A nanobody against a HigA family antidote protein

The target was a bacterial addiction module antidote protein of the HigA family, whose members are the antitoxins of toxin–antitoxin pairs. Its site combined hydrophobic side chains and glutamates on helices with neighbouring loops.

The target sequence, possibly one domain of the protein: MVKNGMRPVHPGEILLEEFMKASAPPINANTLAKALEVPANRITAIIKGQRGITGDTAVRLAAFFNTTAEFWMNLQNAYDLCLAQRALPEKIRKHIEEKRGLLVSA

The starting nanobody: EVQLVESGGGLVQPGRSLTLSCAASGFTLGSYFSGWYRQAPGKQRELVAAIFGGAIFDADSVKGRFTISRDNAKNSIYLQMNSLRPEDTALYYCAARDFGSRESSRYWGQGTQVTVSS

In silico complex, binder last:
């Protein structure tokens, strides 16, 4: 369960704080968008937490920052799961568990 | 008190291996953006490798040679450095940033020196 004070961390925060600001020189959204050959509003929406990182964006980010595309997709997955887990009422989770099928594979 | 303590640095010959360790105390690393940074003389500090949840980053200059890992039971991260080169000579820092809290606090270790020379 998510503990008190913990929040979902959007991959845009990681992009902004650990990649864009940490570059020499620092890279703003317009410069990054031009480098990635995407509209500037895509990058600004991502760093503001308003848009997720898709496979297309992940591949472009991987190429520019020399990461894997999987790095960005894993950050997005962690964010999505955090939101989904926080949104699922405990009562509903328990009702689902009560109907659990028995997994008997080898 | 919050601390990150690096160890494992030293003088090694080119082509050899080292393992750096970073033990955290006063906080739990598991949800932190944690990584290894290095700073060579006259250079800017650069991120070498990082781990956040299931995501791992390796800088191009060390890809295939360095591996970051985390042991949540020991509240530690590690950097396995293989095939070391003279250009890997630097002061290596452990750092952790809590993106999950509203404070978004970042902690740094004291650094451990790695020198690759014949």
């Amino acid at each position: 369960m998510v503990k008190n004070g913990m929040r979902p961390v959007h991959p845009g925060e990681i992009l902004l704080e650990e990649f864009m600001k940490a570059s020499a020189p620092p890279i703003n959204a317009n410069t990054l968008a031009k480098a990635l050959e995407v509209p500037a509003n895509r990058i600004t929406a991502i760093i503001k937490g308003q848009r997720g990182i898709t496979g297309d964006t992940a591949v472009r980010l991987a190429a520019f920052f020399n990461t894997t595309a999987e790095f960005w997709m894993n950050l997005q997955n962690a964010y999505d799961l955090c939101l989904a887990q926080r949104a699922l009422p405990e009562k509903i989770r328990k009702h689902i568990e009560e109907k659990r099928g028995l997994l008997v594979s080898a | 008190e919050v601390q990150l303590v690096e160890s494992g640095g030293g003088l090694v010959q080119p082509g050899r291996s080292l393992t750096l360790s970073c033990a955290a105390s006063g906080f739990t690393l598991g949800s932190y953006f944690s990584g290894w940074y290095r700073q060579a003389p006259g250079k800017q500090r650069e991120l070498v490798a990082a781990i956040f949840g299931g995501a791992i980053f390796d800088a191009d200059s060390v890809k295939g040679r360095f591996t970051i890992s985390r042991d949540n039971a020991k509240n530690s991260i590690y950097l396995q450095m293989n095939s070391l080169r003279p250009e890997d000579t630097a002061l290596y820092y452990c750092a952790a940033r809590d993106f999950g809290s509203r404070e978004s606090s970042r902690y740094w270790g004291q650094g451990t020196q790695v020198t690759v020379s014949s």

All structures and outcomes here reflect how a computational model saw the interface, and none was measured in a laboratory. Residues are numbered sequentially along each chain, not by an antibody scheme.

At the start, the binder's CDR2 residues Phe52, Ala55 and Phe57 covered a largely hydrophobic patch formed by the target's Val9, Ile14, Phe19, Thr67, Phe71 and Leu75. Phe33 in CDR1 rested on target Ile14 and Glu18. Phe99 in CDR3 lay across target Val9, Glu13, Ile14, Glu17 and Glu18, and its backbone hydrogen-bonded to Arg7. The binder's Arg97 formed salt bridges with Glu17 and Glu18, and its Arg106 with Glu18.

Round 1 made the swaps F52Y, F57Y, R97K and F99Y, which together were predicted to weaken binding. The variant could not be placed reliably on the target, so its contacts were unknown. Hydroxyl groups can be costly to bury against hydrophobic residues, and lysine offers fewer hydrogen bonds than arginine, but no one swap could be blamed. The starting sequence remained the working design.

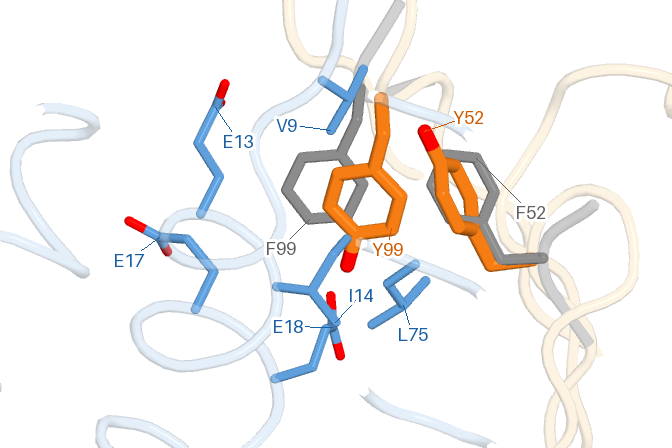
F99Y and F52Y are laid onto the earlier pose near target Val9, Ile14, Glu18 and Leu75, with old side chains gray, new ones orange and target residues blue. These views use one predicted model apiece and draw its polar contacts as dashes; a bond that most other predictions lack is treated as absent in the text.

In round 2, a variant carrying S31D, G54A and F99Y was predicted to bind more weakly. The binder's Ser31 and Gly54 had only grazed target Met6 and Asn74, respectively, whereas Phe99 was central. Again no dependable pose emerged to explain the result, and the swaps were dropped.

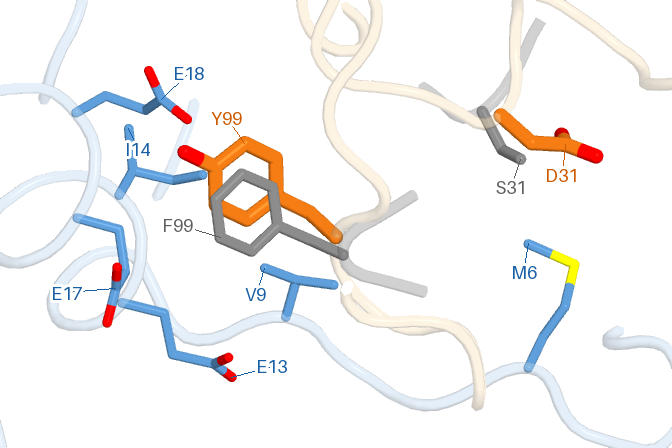
F99Y and S31D are superimposed on the earlier pose beside target Met6, Val9, Ile14 and Glu18.

Round 3 combined F33W, F99Y and G100R and was predicted to strengthen binding. The larger ring of Trp33 kept target Ile14 and Glu18 and also reached Phe71. Tyr99 preserved the phenylalanine's contacts and added a hydrogen bond to Glu18, while Arg100 settled against target Gly5 and Met6, in a loop the glycine had only brushed. These gains plausibly outweighed the loss of the binder's Arg97 salt bridge to Glu18 and its packing on Glu17, although the credit could not be divided. This became the working design.

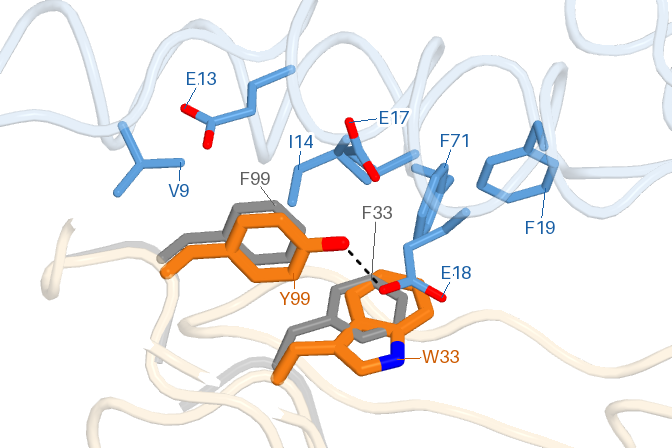
F99Y and F33W are shown among target Val9, Ile14, Glu18, Phe19 and Phe71.

The single CDR2 swap of round 4, G54R, was predicted to boost binding. Where glycine had hardly met target Asn74, Arg54 formed a backbone hydrogen bond to it. Since the bond came from the main chain, the benefit may have arisen from steadying a flexible loop more than from the added charge. The swap was kept.

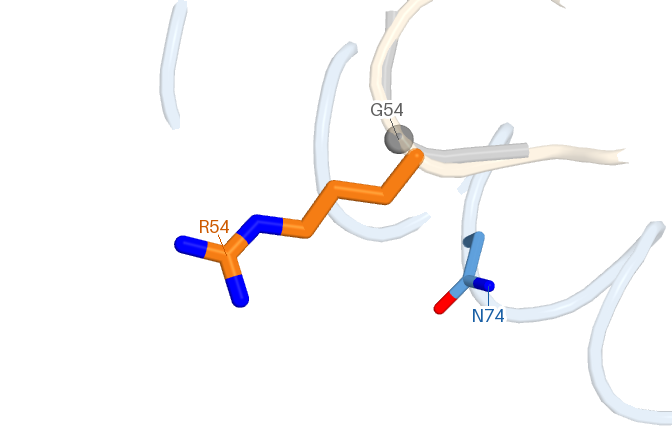
G54R is shown next to target Asn74.

Round 5 tried R102D in CDR3, and the change was predicted to diminish binding. The binder's Arg102 had stood near the like-charged target Arg7, so a charge reversal might have seemed helpful. Yet Asp102 found no lasting partner, and framework Lys63 lost its packing and hydrogen bond with target Asn66. That indirect loss may have mattered, but the local contacts did not explain the outcome. Arg102 stayed.

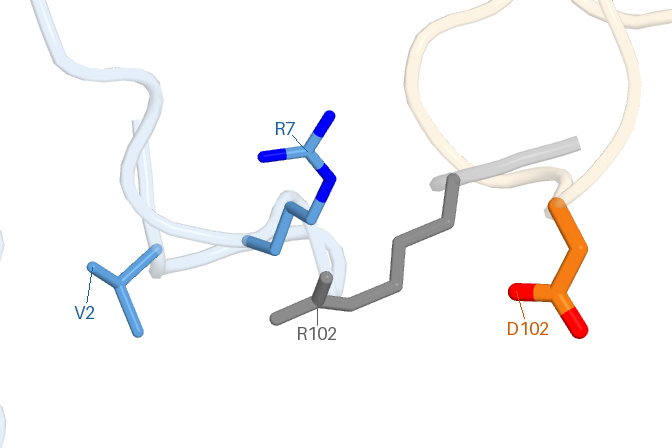
R102D is shown with target Val2 and Arg7.

With L29I, F57Y and Y99L, the round 6 variant was predicted to bind far more weakly. Binder position 29 remained off the interface, and Tyr57 met the same residues as Phe57. Leu99, however, kept only target Val9 and the backbone bond to Arg7, giving up Ile14, Glu17 and Glu18. The binder shifted, and its Arg97 lost the salt bridge to Glu17. The missing ring at 99 seemed the likeliest cause, and the variant was discarded.

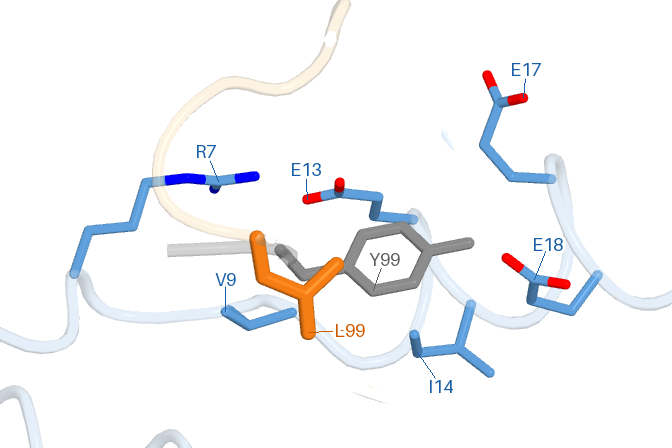
Y99L is shown against target Arg7, Val9, Ile14, Glu17 and Glu18.

Round 7 introduced W33N, A55W, I56N and Y99K, a set predicted to weaken binding greatly. Asn33 scarcely reached target Ile14 and Glu18, and Lys99 retained only the backbone bond to Arg7, forming no salt bridge with the glutamates. Trp55 met target Asn74 and Ala78 in place of Phe71 and Leu75, and position 56 lost its faint touch on Phe71. The pose moved, and new framework contacts with target Ala22 apparently could not make up for the lost hydrophobic packing. The working design was unchanged.

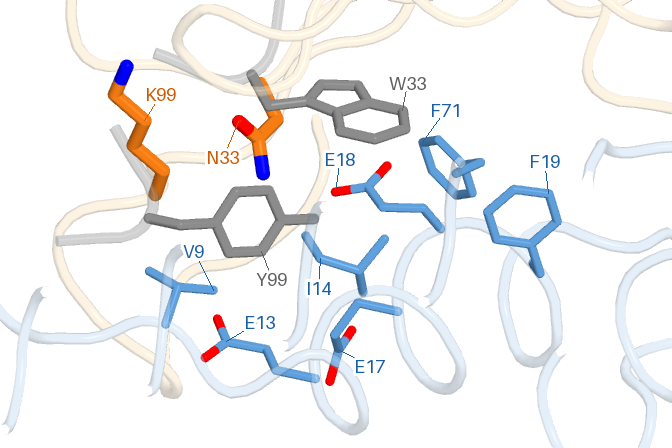
Y99K and W33N are shown with target Ile14, Glu17, Glu18 and Phe71.

The swaps of round 8, W33Y, A55I, D58Y and R100T, were predicted to diminish binding sharply. Tyr33 held target Glu18 but not Ile14 or Phe71, suggesting that it filled the space less well than tryptophan. Ile55 kept target Phe71 and Leu75 and added Asn74, Tyr58 made no stable contact, and Thr100 traded packing on target Met6 for a backbone bond to Arg7. As the binder shifted, its Asp60 and Lys63 lost their hydrogen bonds to target Asn66. None of the swaps was retained.

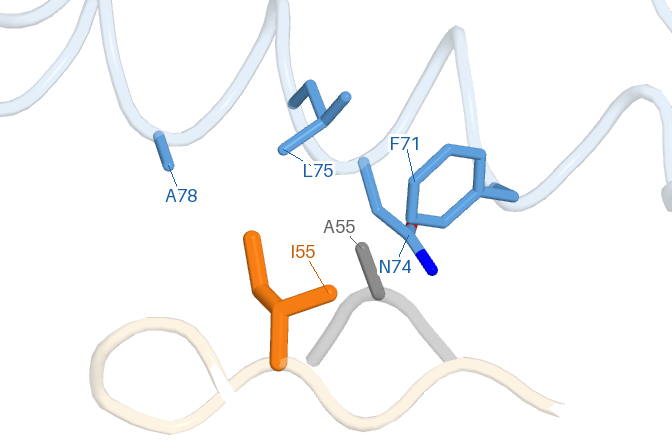
A55I is shown beside target Phe71, Asn74, Leu75 and Ala78.

Round 9 brought F52W, F57Q, R100Y and R106Y, and this variant was predicted to bind much more weakly. It had no trustworthy pose, leaving only the old contacts as evidence. Phe57 had covered target Phe19, Thr67 and Phe71, and Arg106 had paired with Glu18, so both hydrophobic packing and charge pairing probably suffered. The effects at binder positions 52 and 100 were unclear, and the set was dropped.

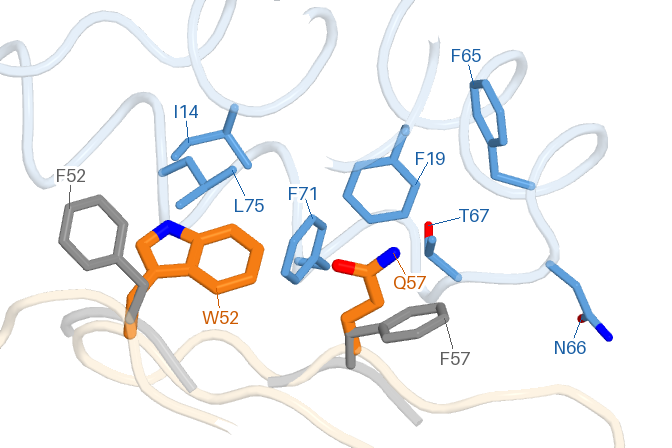
F52W and F57Q are laid onto the earlier pose near target Ile14, Phe19, Thr67, Phe71 and Leu75.

In round 10, G30E, S31D, F52R and R100G were together predicted to strengthen binding. Arg52 gave up target Ile14 but still lay against Val9 and Leu75, presumably through the hydrocarbon part of its side chain. Asp31 picked up packing on target Met6 as Gly100 largely relinquished it, and Glu30 stayed clear of the target. These exchanges did not obviously account for the gain, but they showed that position 52 need not be aromatic. All four swaps entered the working design.

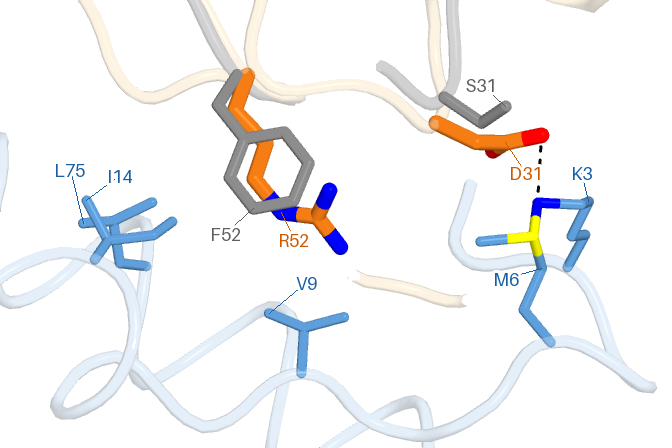
F52R and S31D are shown with target Met6, Val9, Ile14 and Leu75.

Round 11 made the CDR1 swap T28I, which was predicted to leave binding about the same. Thr28 had made no persistent contact, whereas the backbone of Ile28 hydrogen-bonded to target Asn4. An exposed hydrogen bond competes with water and may be worth little alone. The working design kept threonine.

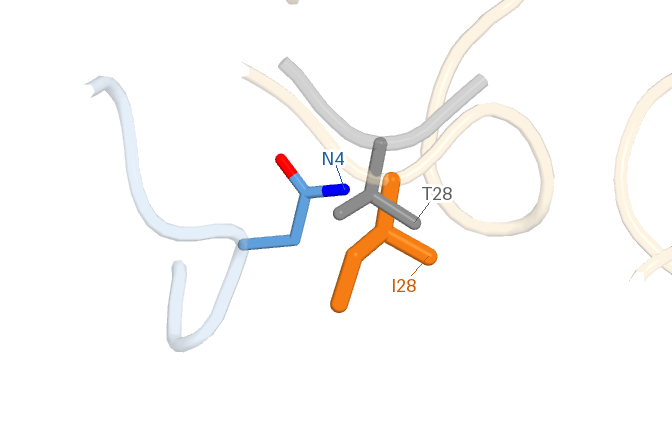
T28I is shown beside target Asn4.

Round 12 joined T28I with Y32L and G53A, giving a variant predicted to bind more tightly. This time Ile28 lay against target Met1, Val2 and Lys3 as well as bonding to Asn4. Leu32 and Ala53, at positions previously out of contact, lightly brushed target Asn4 and Ala78, respectively. Since T28I alone had made little difference, one or both companions seemed necessary, perhaps helping CDR1 meet the target's N-terminus. All three were carried forward.

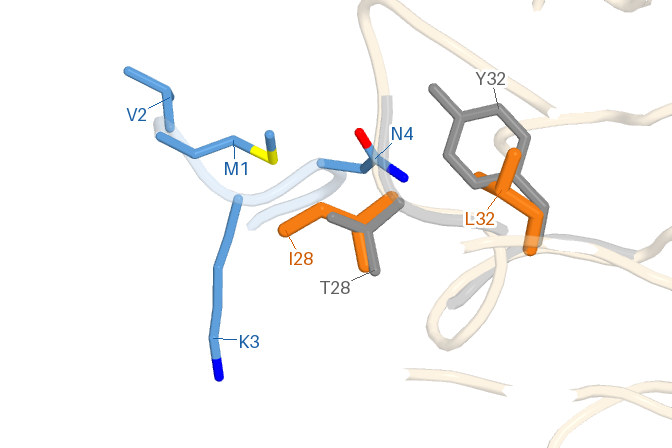
T28I and Y32L are shown along target Met1, Val2, Lys3 and Asn4.

For S34A, R102D and E103D in round 13, binding was predicted to be essentially unchanged. None of these binder positions engaged the target steadily before or after, although Trp33 lost its contact with target Phe19. Set beside round 5, this suggested that the cost of R102D depended on the surrounding sequence. The swaps were not adopted.

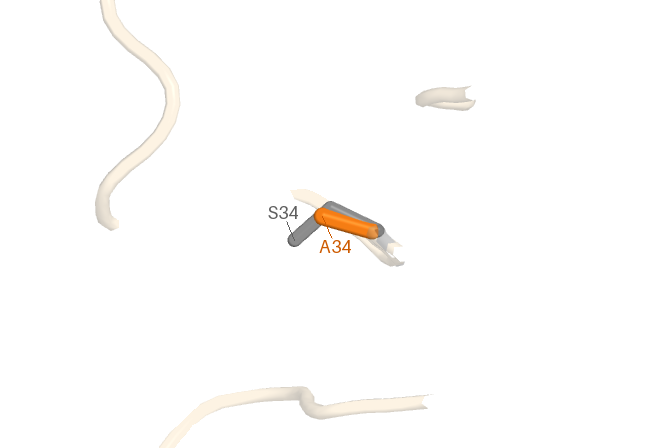
S34A is shown with no target residue close enough to be drawn.

Round 14 tested I28A, D31E, A53L and Y99H, which were predicted to weaken binding severely. Ala28 still held the target's N-terminus, and positions 31 and 53 remained marginal. His99 kept target Arg7 and Val9 but lost Glu13, Ile14, Glu17 and Glu18, suggesting that the smaller, more polar ring could not stand in for tyrosine. New contacts from binder Phe27 to target Asn4 and from binder Tyr37 to Glu18 did not compensate, and the working design stood.

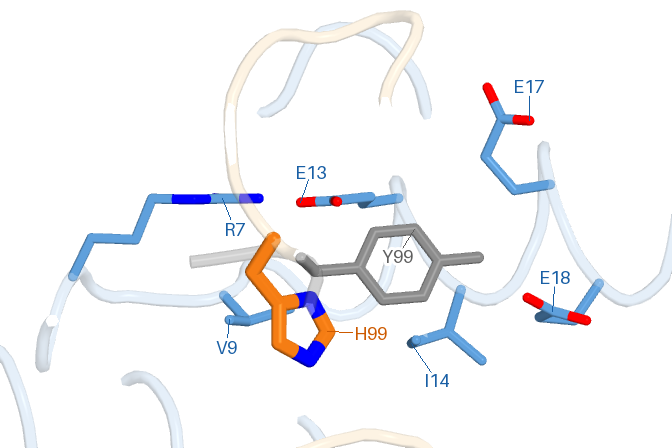
Y99H is shown among target Arg7, Val9, Glu13, Ile14, Glu17 and Glu18.

Y99L, made alone in round 15, was predicted to diminish binding greatly. Leucine kept the backbone bond to target Arg7 and the hydrophobic contacts with Val9 and Ile14. It lost the packing on Glu13, Glu17 and Glu18, along with the hydrogen bond to Glu18. This isolated the importance of position 99 and implied that hydrophobicity was not enough there: tyrosine could lie across the glutamates while offering one a hydroxyl. Tyr99 was retained.

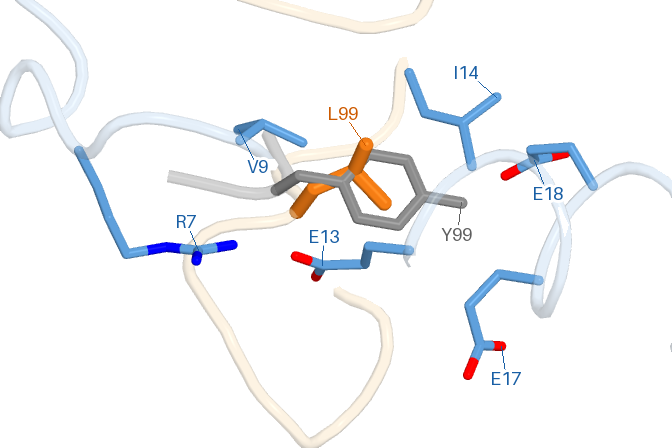
Y99L is shown with target Arg7, Val9, Glu13, Ile14, Glu17 and Glu18.

Round 16 combined D31P, Y99H and G100E, and the result was predicted to bind far more weakly. No reliable pose was found. Asp31 and Gly100 had only skimmed the target's N-terminal loop, so removing Tyr99 was the leading suspect, though adding a proline and replacing a glycine could also have distorted the binder's loops. The variant was set aside.

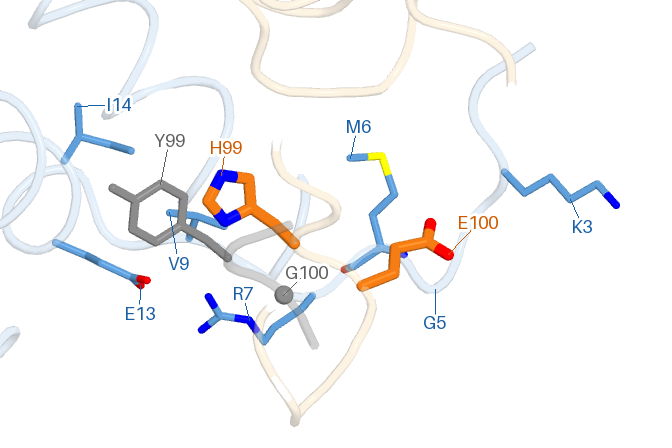
Y99H and G100E are overlaid on the earlier pose near target Gly5, Met6, Arg7, Val9 and Ile14.

The best design overall was that of round 12, which had a confidently modelled interface and was predicted to bind far more tightly than the start. It carried T28I, G30E, S31D, Y32L, F33W, F52R, G53A, G54R and F99Y.

Its sequence: EVQLVESGGGLVQPGRSLTLSCAASGFILEDLWSGWYRQAPGKQRELVAAIRARAIFDADSVKGRFTISRDNAKNSIYLQMNSLRPEDTALYYCAARDYGSRESSRYWGQGTQVTVSS

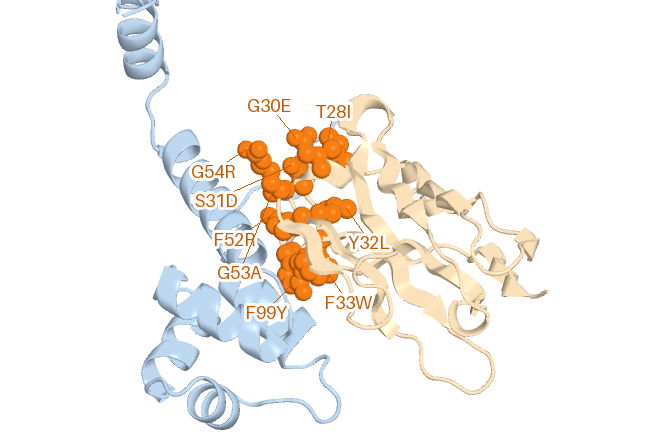
The whole final complex is shown with the target pale blue, the binder pale orange and the side chains that differ from the start as orange spheres.

The predictions favored a binder with large aromatic side chains around target Ile14 and Glu18. The clearest case was Tyr99, whose ring spanned the hydrophobic and acidic residues there. Trp33, though never tested alone, extended that coverage to target Phe19 and Phe71. Beside them, the favored design had a small Ala55 and an aromatic Phe57 on the hydrophobic patch, with a long side chain at 52 reaching target Val9 and Leu75. At the rim, the binder's Arg97 and Arg106 paired with the glutamates, Arg54 bonded through its backbone to target Asn74, and Asp60 and Lys63 held target Asn66. A hydrophobic Ile28 covered the target's N-terminus when accompanied by Leu32 and Ala53.

Above all, the predictions argued against trading Tyr99 for leucine, histidine or lysine. Less certainly, because the swaps came in groups, they disfavored shrinking Trp33, enlarging Ala55 or making Phe57 more polar. They also gave no support to an aspartate at 102, despite the nearby positive charge of target Arg7.